Designing a minibinder against a clostridial MOSC domain-containing protein

This site on a MOSC domain-containing protein from Clostridia poses a mixed chemical problem. It is built mostly from loops, where lysines and arginines lie among acidic, aromatic and aliphatic side chains. A binder has to cover the nonpolar surface without stripping water from charges that it cannot pair.

The target sequence, which may be one domain of the protein: MSREKSSRVSALYILAGKGKPGRKTKAVEVVEGKGIPGDAHFEDARAPVSIAAADIEDWMAGQDTQGLCFERFKANLWIRIPQEELKRVGKGTQLTCGEAVLEITNGKGRCFPECARVKQGLPCLLREACWYAVCVSGGIIREGDLVEIRQKNNE

The starting design, an 89-residue minibinder: QQQQRHLTAEEREDLREIFRLLRRLYRKEPEDELLRMIRRLRRMVRRGSDPREVVAYGWRVSPEASDDRPPDEELFDAMERLHRRVQQQ

Backbone model:
């Protein structure tokens, strides 16, 4: 008997707006072509869903130099993802999370010049391990659900 | 110690565009924190705060510093233009 390494949903949040605390929940619905009902970006066609690797929290806590984003960083969907799988996630990657299929559109974009890490030339895991996604096929995502990672052809 | 300096006419014009874009963002996502940011930036400009302090505050508290969504590119570009101009003075 053998067991493959797997990625799993570790936490889910509905984010009502900038500057407001996220609402942690055990399940969310994601609507095809949209995002999560109740989320500030439910109708945002560019970036309806935000995703982060769960390792980011411990990584941020271990840094001597705080990044500008660290204190306020939030995401809808947190996933525990093995390091070798993390390297495979990029634009066009599809994630099957519970009943939903999400497609990665892009990662964290531009960093702000006043960030202490930018000024010091330090790397930032937030640039490599958080993403935005669109909902290709809707459904319910629950804490603990398996996450299957599929690469898109030609990417 | 840093010496105080005043905003130039060009820097004030850059800031007017940034305020326009911030108000547009507020209409799309009306949040108390964003409104407080806009008001504080206006007070700094009215008091004649050092432009370097205005730029630093704008980046530090910008709603675009949240990583839960991509930044508004037009606002980001406007802030970069002001930042570059302030650095060159």
């Amino acid at each position: 008997m053998s067991r493959e390494k797997s990625s799993r949903v570790s936490a889910l949040y509905i984010l009502a707006g900038k500057g407001k605390p996220g609402r942690k929940t055990k399940a969310v619905e994601v609507v095809e072509g949209k995002g999560i009902p109740g989320d500030a970006h439910f109708e945002d066609a560019r970036a309806p869903v935000s995703i982060a690797a769960a390792d980011i929290e411990d990584w941020m806590a271990g840094q001597d130099t705080q990044g500008l984003c660290f204190e306020r960083f939030k995401a809808n969907l947190w996933i525990r993802i093995p390091q070798e799988e993390l390297k495979r996630v990029g634009k066009g990657t599809q994630l099957t999370c519970g009943e939903a299929v999400l497609e990665i559109t892009n990662g964290k974009g531009r960093c702000f010049p006043e960030c202490a890490r930018v000024k010091q030339g330090l790397p930032c895991l937030l640039r490599e391990a958080c993403w935005y996604a669109v909902c290709v096929s809707g459904g319910i995502i629950r804490e603990g659900d398996l996450v299957e990672i599929r690469q898109k052809n030609n990417e | 110690q840093q010496q105080q300096r005043h905003l130039t006419a060009e820097e004030r014009e850059d800031l007017r565009e940034i305020f326009r874009l911030l108000r547009r963002l507020y209409r799309k996502e009306p949040e108390d924190e964003l409104l407080r940011m806009i008001r504080r930036l206006r007070r700094m400009v009215r008091r004649g705060s050092d432009p370097r302090e205005v730029v630093a505050y704008g980046w530090r508290v910008s709603p675009e510093a949240s990583d839960d969504r991509p930044p508004d590119e037009e606002l980001f570009d406007a802030m970069e233009r002001l930042h570059r101009r302030v650095q060159q003075q």

All structures and binding changes described here are computational predictions, not experimental observations. Each candidate makes one substitution in the working design, the best binder so far, and is compared with it.

1. Tyrosine goes in place of Glu33, a residue of the binder's second helix that forms a salt bridge with target Arg72. Predicted binding is essentially unchanged, and the starting design stays. The tyrosine rests against target Lys18, which binder Glu31 no longer touches, so the new contact may roughly offset those given up.

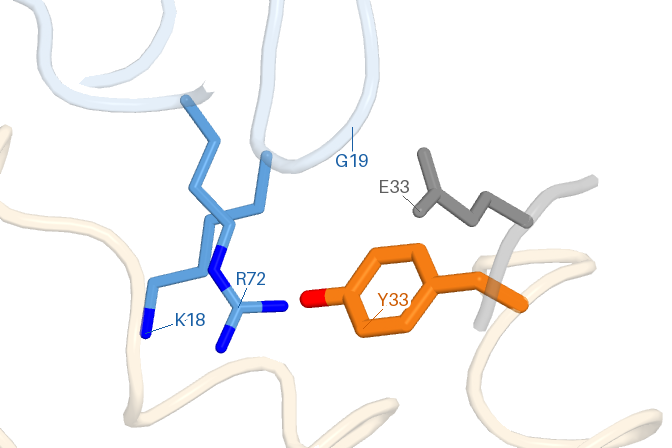
Tyrosine (orange) in place of binder Glu33 (gray), with target Lys18, Gly19 and Arg72 in blue. Only one of the repeated predictions is pictured each time, with dashes for its possible hydrogen bonds; the text follows the consensus of the predictions, so the two can differ.

2. Glutamate replaces Phe76, whose ring reaches from the binder's fourth helix to target Arg110 and Phe112. The result is a predicted loss, so phenylalanine stays. This candidate cannot be placed reliably on the target, leaving its contacts unknown. Presumably a negative charge near the arginine cannot make up for the ring's packing.

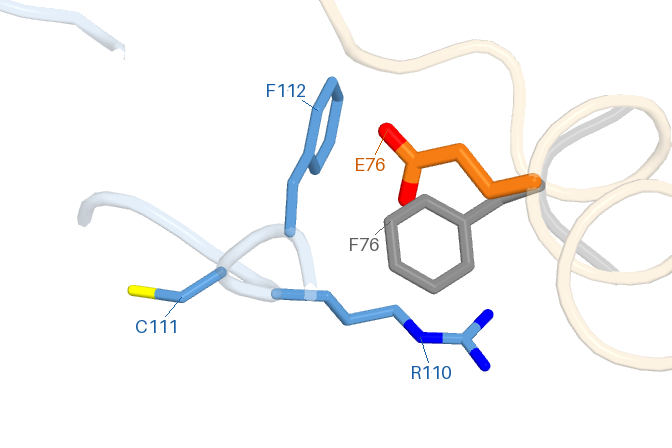
Glutamate in place of Phe76, laid onto the earlier design's pose, with target Arg110, Cys111 and Phe112.

3. Farther along the fourth helix, glutamine takes the place of His83, which touches target Pro113. The substitution is computed to be favorable and enters the working design. Gln83 has no persistent target contact, but the pose shifts. Binder Pro63 moves from target Lys18 to Leu68 and Phe112, binder Ala65 leaves those two residues, and binder Ser62 reaches Phe112. The benefit probably comes from this reseating.

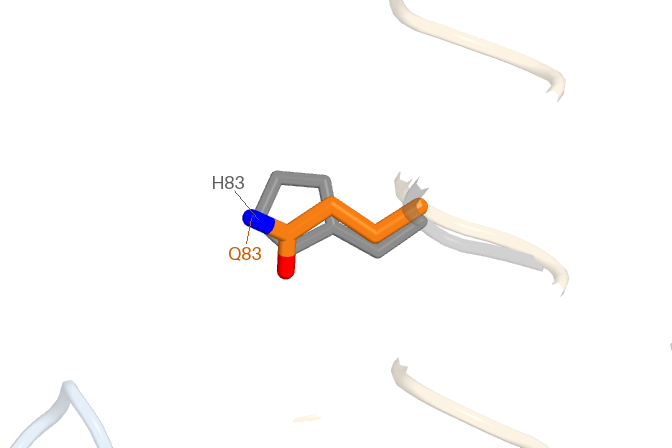
Glutamine in place of His83, with the old binder laid onto the new pose and no target residue close enough to draw.

4. Alanine replaces Pro63 in the third helix, where the proline lies against target Leu68 and Phe112 and its backbone hydrogen-bonds to target Arg72. A large predicted gain follows, and alanine is carried forward. It keeps both nonpolar contacts, though not the hydrogen bond. Binder Glu64 and Asp67 form salt bridges with target Arg72 and Lys74, respectively, and binder Asp68 also meets Lys74. Removing the proline ring may let the helix and the following loop settle more comfortably.

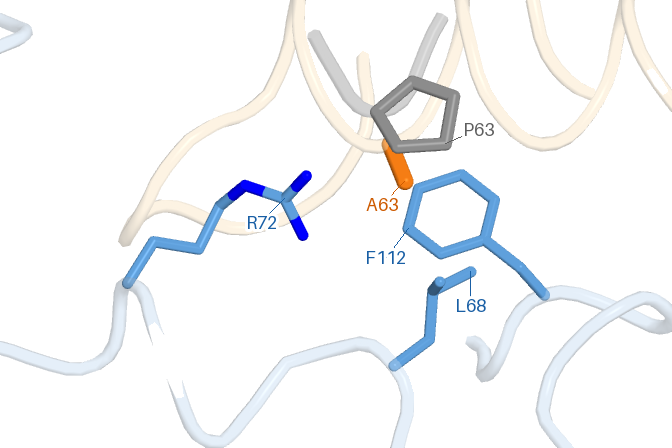
Alanine in place of Pro63, with target Leu68, Arg72 and Phe112.

5. This candidate has aspartate in place of Glu73, a fourth-helix residue paired with target Arg110. The computed effect is neutral, and glutamate remains. The shorter acid keeps the salt bridge, while binder Ser66 gains contact with target Phe112 and binder Arg69 loses a hydrogen bond to the backbone of target Pro48. Either length seems able to deliver the charge.

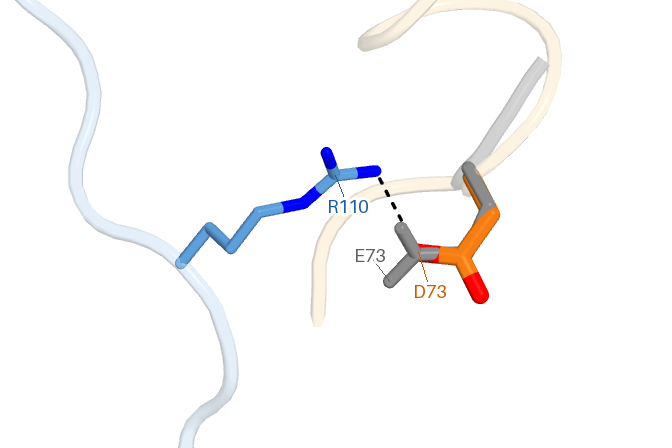
Aspartate in place of Glu73, with target Arg110.

6. Aspartate takes the place of Ala63, which sits against target Leu68 and Phe112. This is computed to be strongly unfavorable, and alanine is retained. The aspartate keeps both contacts and adds a salt bridge and a backbone hydrogen bond to target Arg72. Among other shifts, binder Glu64 loses its own bridge to that arginine, and binder Asp68 leaves target Lys74. Dehydrating a carboxylate beside nonpolar side chains likely costs more than the new pairing returns.

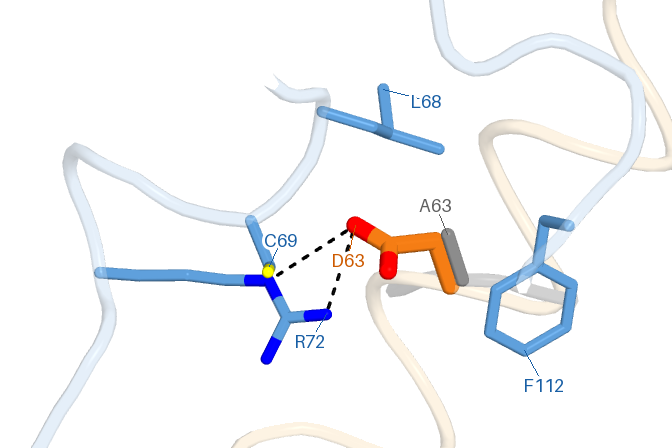
Aspartate in place of Ala63, with target Leu68, Cys69, Arg72 and Phe112.

7. Asparagine replaces Glu29, a binder loop residue lying against target Lys18. The candidate shows a predicted loss and is set aside. Asn29 finds no lasting partner. Binder Glu64 gains a salt bridge to Lys18, but binder Arg60, Ala63 and Ala65 lose contacts with target Glu114, Leu68 and Lys18, respectively. Glutamate's charge and reach may help hold the loop beside the lysine.

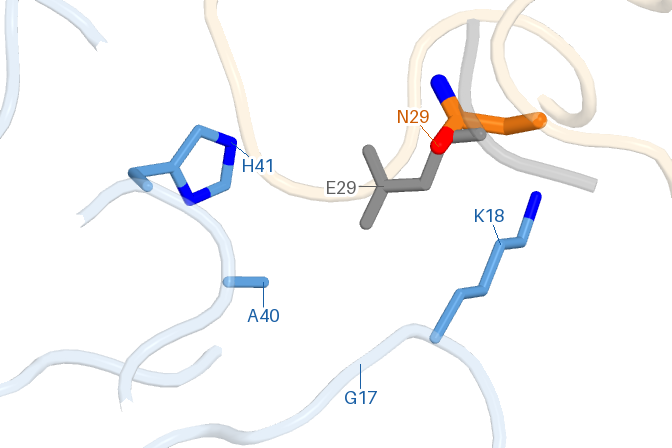
Asparagine in place of Glu29, with target Gly17, Lys18, Ala40 and His41.

8. Tyrosine goes in place of the same Glu29, the neighbor of target Lys18. Here the predicted loss is large, so glutamate stays. The tyrosine instead touches and hydrogen-bonds to target His41. Binder Ser66 reaches target Phe112, but the salt bridges of binder Glu64 and Asp67 disappear, as does the bond from binder Arg69 to target Pro48. A bulky, neutral residue here appears to disturb the wider polar network.

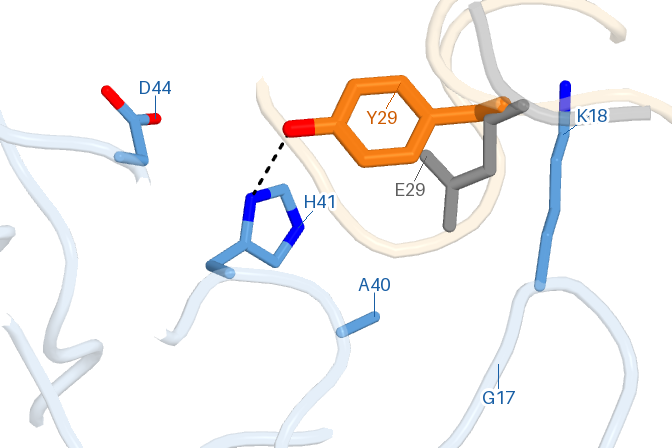
Tyrosine in place of Glu29, with target Gly17, Lys18, His41 and Asp44.

9. In the loop after the third helix, methionine replaces Asp67, which touches target Lys18 and forms a salt bridge with target Lys74. The substitution is computed to be unfavorable and is dropped. Methionine trades both lysines for target Arg72. Binder Asp68 loses its hold on target Lys74 and Tyr132, and binder Pro70 leaves target Lys108. Despite new contacts elsewhere, the long side chain may pull this loop out of position.

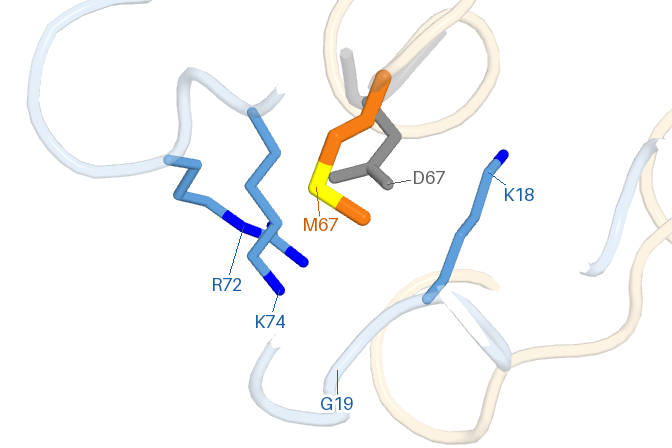
Methionine in place of Asp67, with target Lys18, Gly19, Arg72 and Lys74.

10. In the same loop, tyrosine replaces Arg69, which lies against target His41 and Tyr132 and hydrogen-bonds to the target backbone at Ala47 and Pro48. The outcome is a predicted loss, and arginine is kept. The tyrosine settles among target Phe73, Lys108, Cys130 and Tyr132, with a backbone hydrogen bond to the last. That packing apparently fails to repay the loss of arginine's hydrogen bonds and of contacts made by binder Glu31, Ser62 and Asp67.

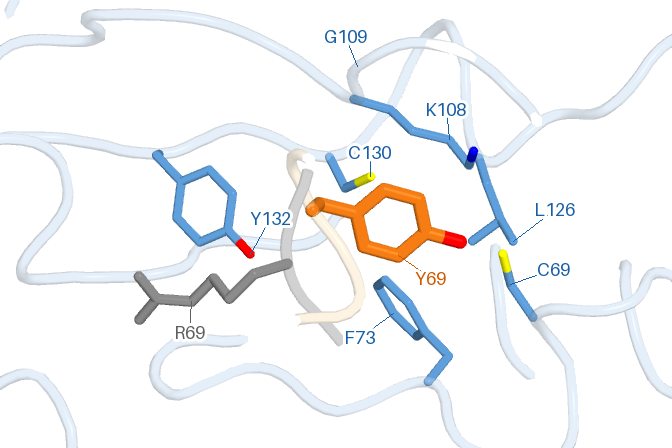
Tyrosine in place of Arg69, with target Phe73, Lys108, Cys130 and Tyr132.

11. Glycine takes the place of Asp67, the loop residue that meets target Lys18 and pairs with target Lys74. This brings a predicted gain and becomes the working design. Glycine only grazes target Lys18 and Arg72, while the backbone of binder Ala63 gains a hydrogen bond to Arg72. Methionine also removes the charge, so the benefit more likely reflects glycine's small size or backbone freedom.

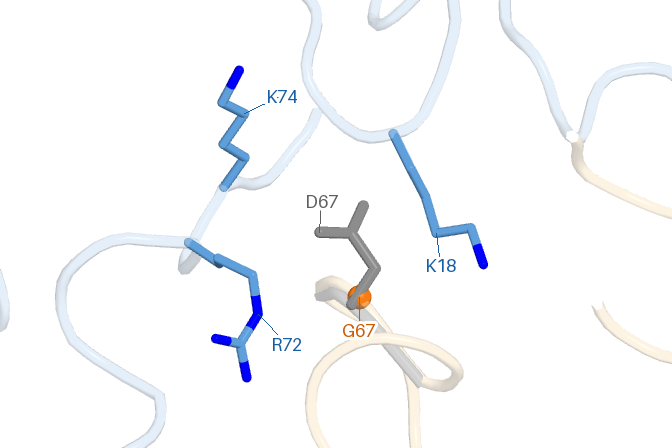
Glycine in place of Asp67, with target Lys18, Arg72 and Lys74.

12. Aspartate replaces Glu31, a binder loop residue in contact with target Lys18. Predicted binding stays about level, and the working design keeps glutamate. The aspartate preserves the contact and adds a salt bridge, and the backbone of binder Glu64 hydrogen-bonds to the same lysine. These interactions may do little more than replace those with water.

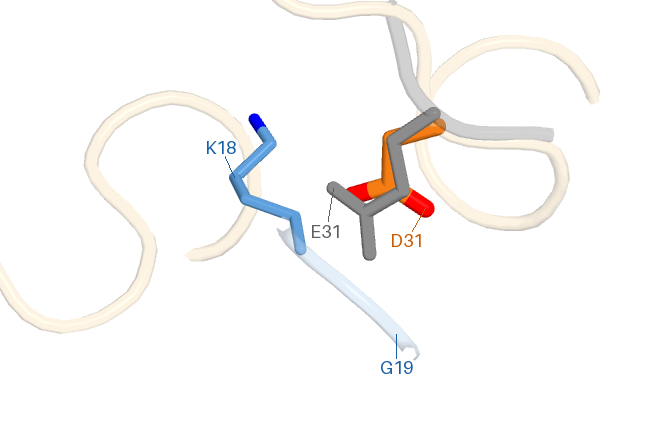
Aspartate in place of Glu31, with target Lys18 and Gly19.

13. Alanine goes in place of Phe76, whose ring now covers target Arg110, Cys111 and Phe112. It is computed to be strongly unfavorable and is not adopted. Alanine reaches only Arg110, and binder Pro70 loses contact with target Lys108. Together with the glutamate result, this suggests that the position needs a broad nonpolar surface to lay over the target loop.

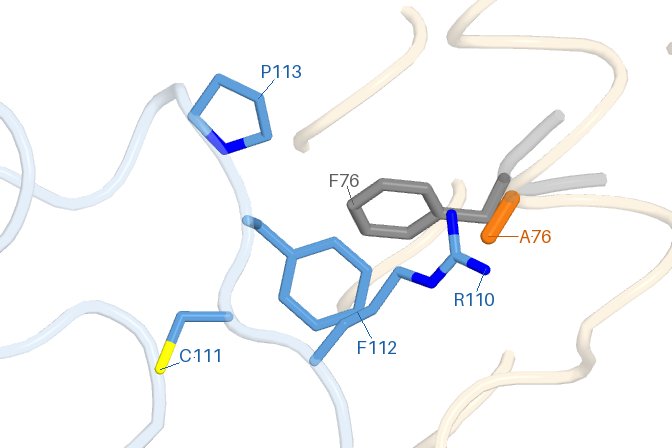
Alanine in place of Phe76, with target Arg110, Cys111, Phe112 and Pro113.

14. In the third helix, alanine replaces Glu64, which forms a salt bridge with target Arg72. The substitution is computed to be favorable and is carried forward. Ala64 merely brushes target Lys18 and Arg72, but binder Glu33 now pairs with the arginine, and binder Glu29 touches target Gly17 and forms a salt bridge with Lys18. Removing one acid may let others engage these basic residues in a better arrangement.

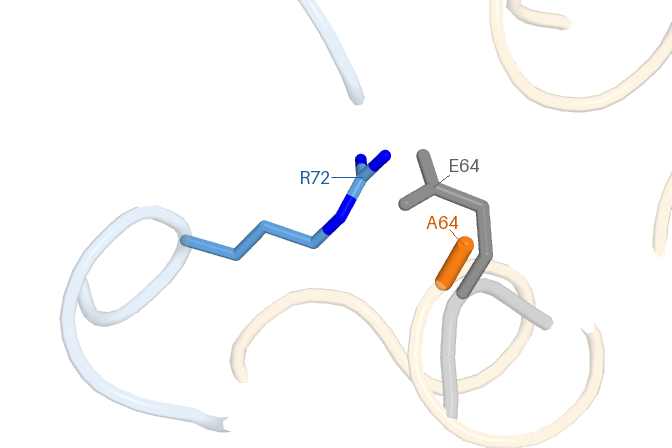
Alanine in place of Glu64, with target Arg72.

15. Isoleucine takes the place of the new Ala64, which has only glancing contact with target Lys18 and Arg72. A predicted loss results, so alanine stays. Isoleucine presses against Arg72, while binder Glu29 loses target Gly17 and its salt bridge to Lys18, and binder Asp68 leaves target Phe73. The branched side chain may crowd this spot, and it is generally less suited to a helix than alanine.

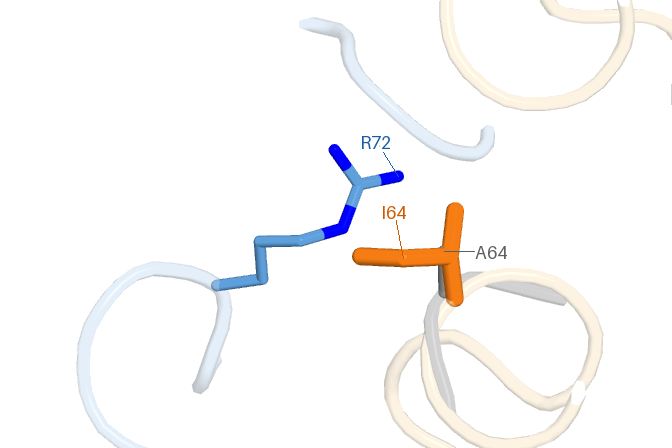
Isoleucine in place of Ala64, with target Arg72.

16. This candidate has phenylalanine in place of Ala63, which rests on target Leu68 and Phe112. It is computed to be unfavorable, and alanine remains. The phenylalanine keeps those partners, adds target Cys69 and Arg72, and makes a backbone hydrogen bond to the arginine. Binder Asp68 gains a hydrogen bond to target His41, but binder Glu29 and Glu33 lose their salt bridges. Alongside proline and aspartate, this points to a position suited to a small, uncharged residue that fits a helix.

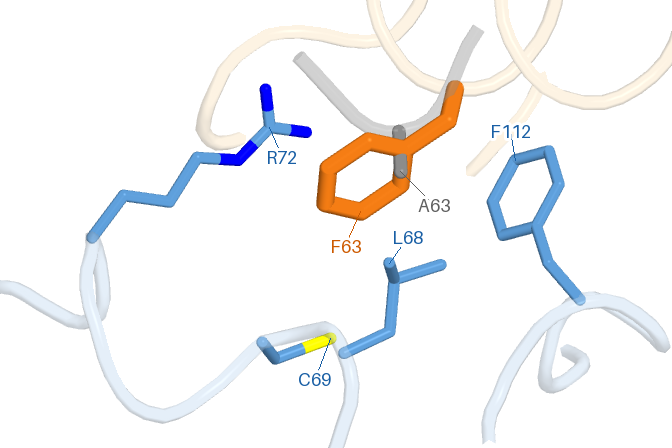
Phenylalanine in place of Ala63, with target Leu68, Cys69, Arg72 and Phe112.

17. Tyrosine replaces Arg69 in a working design that now carries Gly67 and Ala64. The arginine still touches target His41 and Tyr132 and bonds to the target backbone at Ala47 and Pro48. The predicted loss is large, and arginine stays. This time the tyrosine contacts and hydrogen-bonds to target His41 and Asp44. Binder Glu29 loses its salt bridge, and binder Asp68 and Pro70 leave target Phe73 and Lys108. Neither placement of tyrosine reproduces arginine's bonds to the target backbone, which suggests that they anchor the loop.

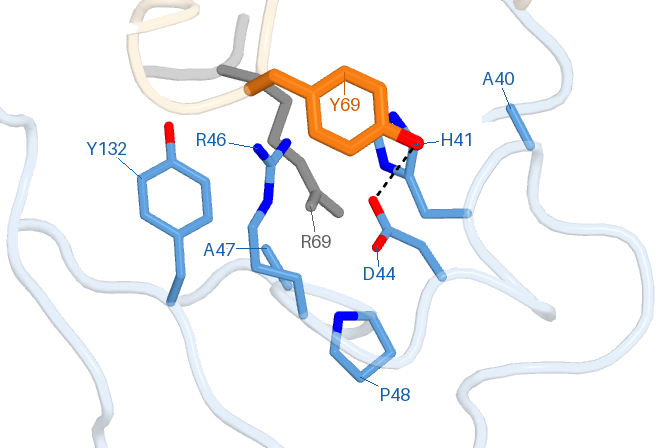
Tyrosine in place of Arg69, with target His41, Asp44, Ala47, Pro48 and Tyr132.

The best design overall has glutamine in place of His83, alanine in place of both Pro63 and Glu64, and glycine in place of Asp67. It shows a large predicted gain over the start, and its interface is modelled with confidence.

Its sequence: QQQQRHLTAEEREDLREIFRLLRRLYRKEPEDELLRMIRRLRRMVRRGSDPREVVAYGWRVSAAASGDRPPDEELFDAMERLQRRVQQQ

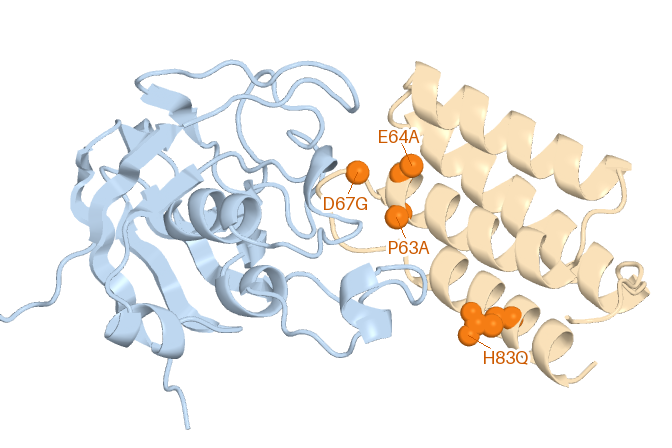
The whole final complex, with the target in pale blue, the binder in pale orange and the side chains that differ from the start as orange spheres.

The predictions favor a binder that surrounds target Phe112 with close, largely nonpolar packing, supplied here by binder Trp59, Ser62, Ala63, Pro71 and Phe76. Binder position 76 does best with its aromatic ring, and position 63 with alanine. They also favor arginine at binder position 69, where it can hydrogen-bond to the target backbone while it and its neighbors Asp68 and Pro70 engage target Tyr132.

Around this center, the modelled interface matches acids to the target's basic residues. Binder Glu73, Asp77 and Glu80 pair with target Arg110, binder Glu29 with target Lys18, and binder Glu31 and Glu33 with target Arg72. Among these acids, Glu29 has the clearest predicted value. Positions 31 and 73 tolerate aspartate, position 33 tolerates tyrosine in the starting design, and positions 77 and 80 are untested.

Finally, the predictions favor minimal side chains at binder positions 64 and 67, even at the price of their salt bridges. They argue against bulky nonpolar residues at 63, 64 or 67, an acid at 63 or 76, alanine at 76, tyrosine at 69, and a neutral replacement for Glu29. Extra contacts at one residue are a poor guide to predicted binding here, because they often come with contacts lost elsewhere.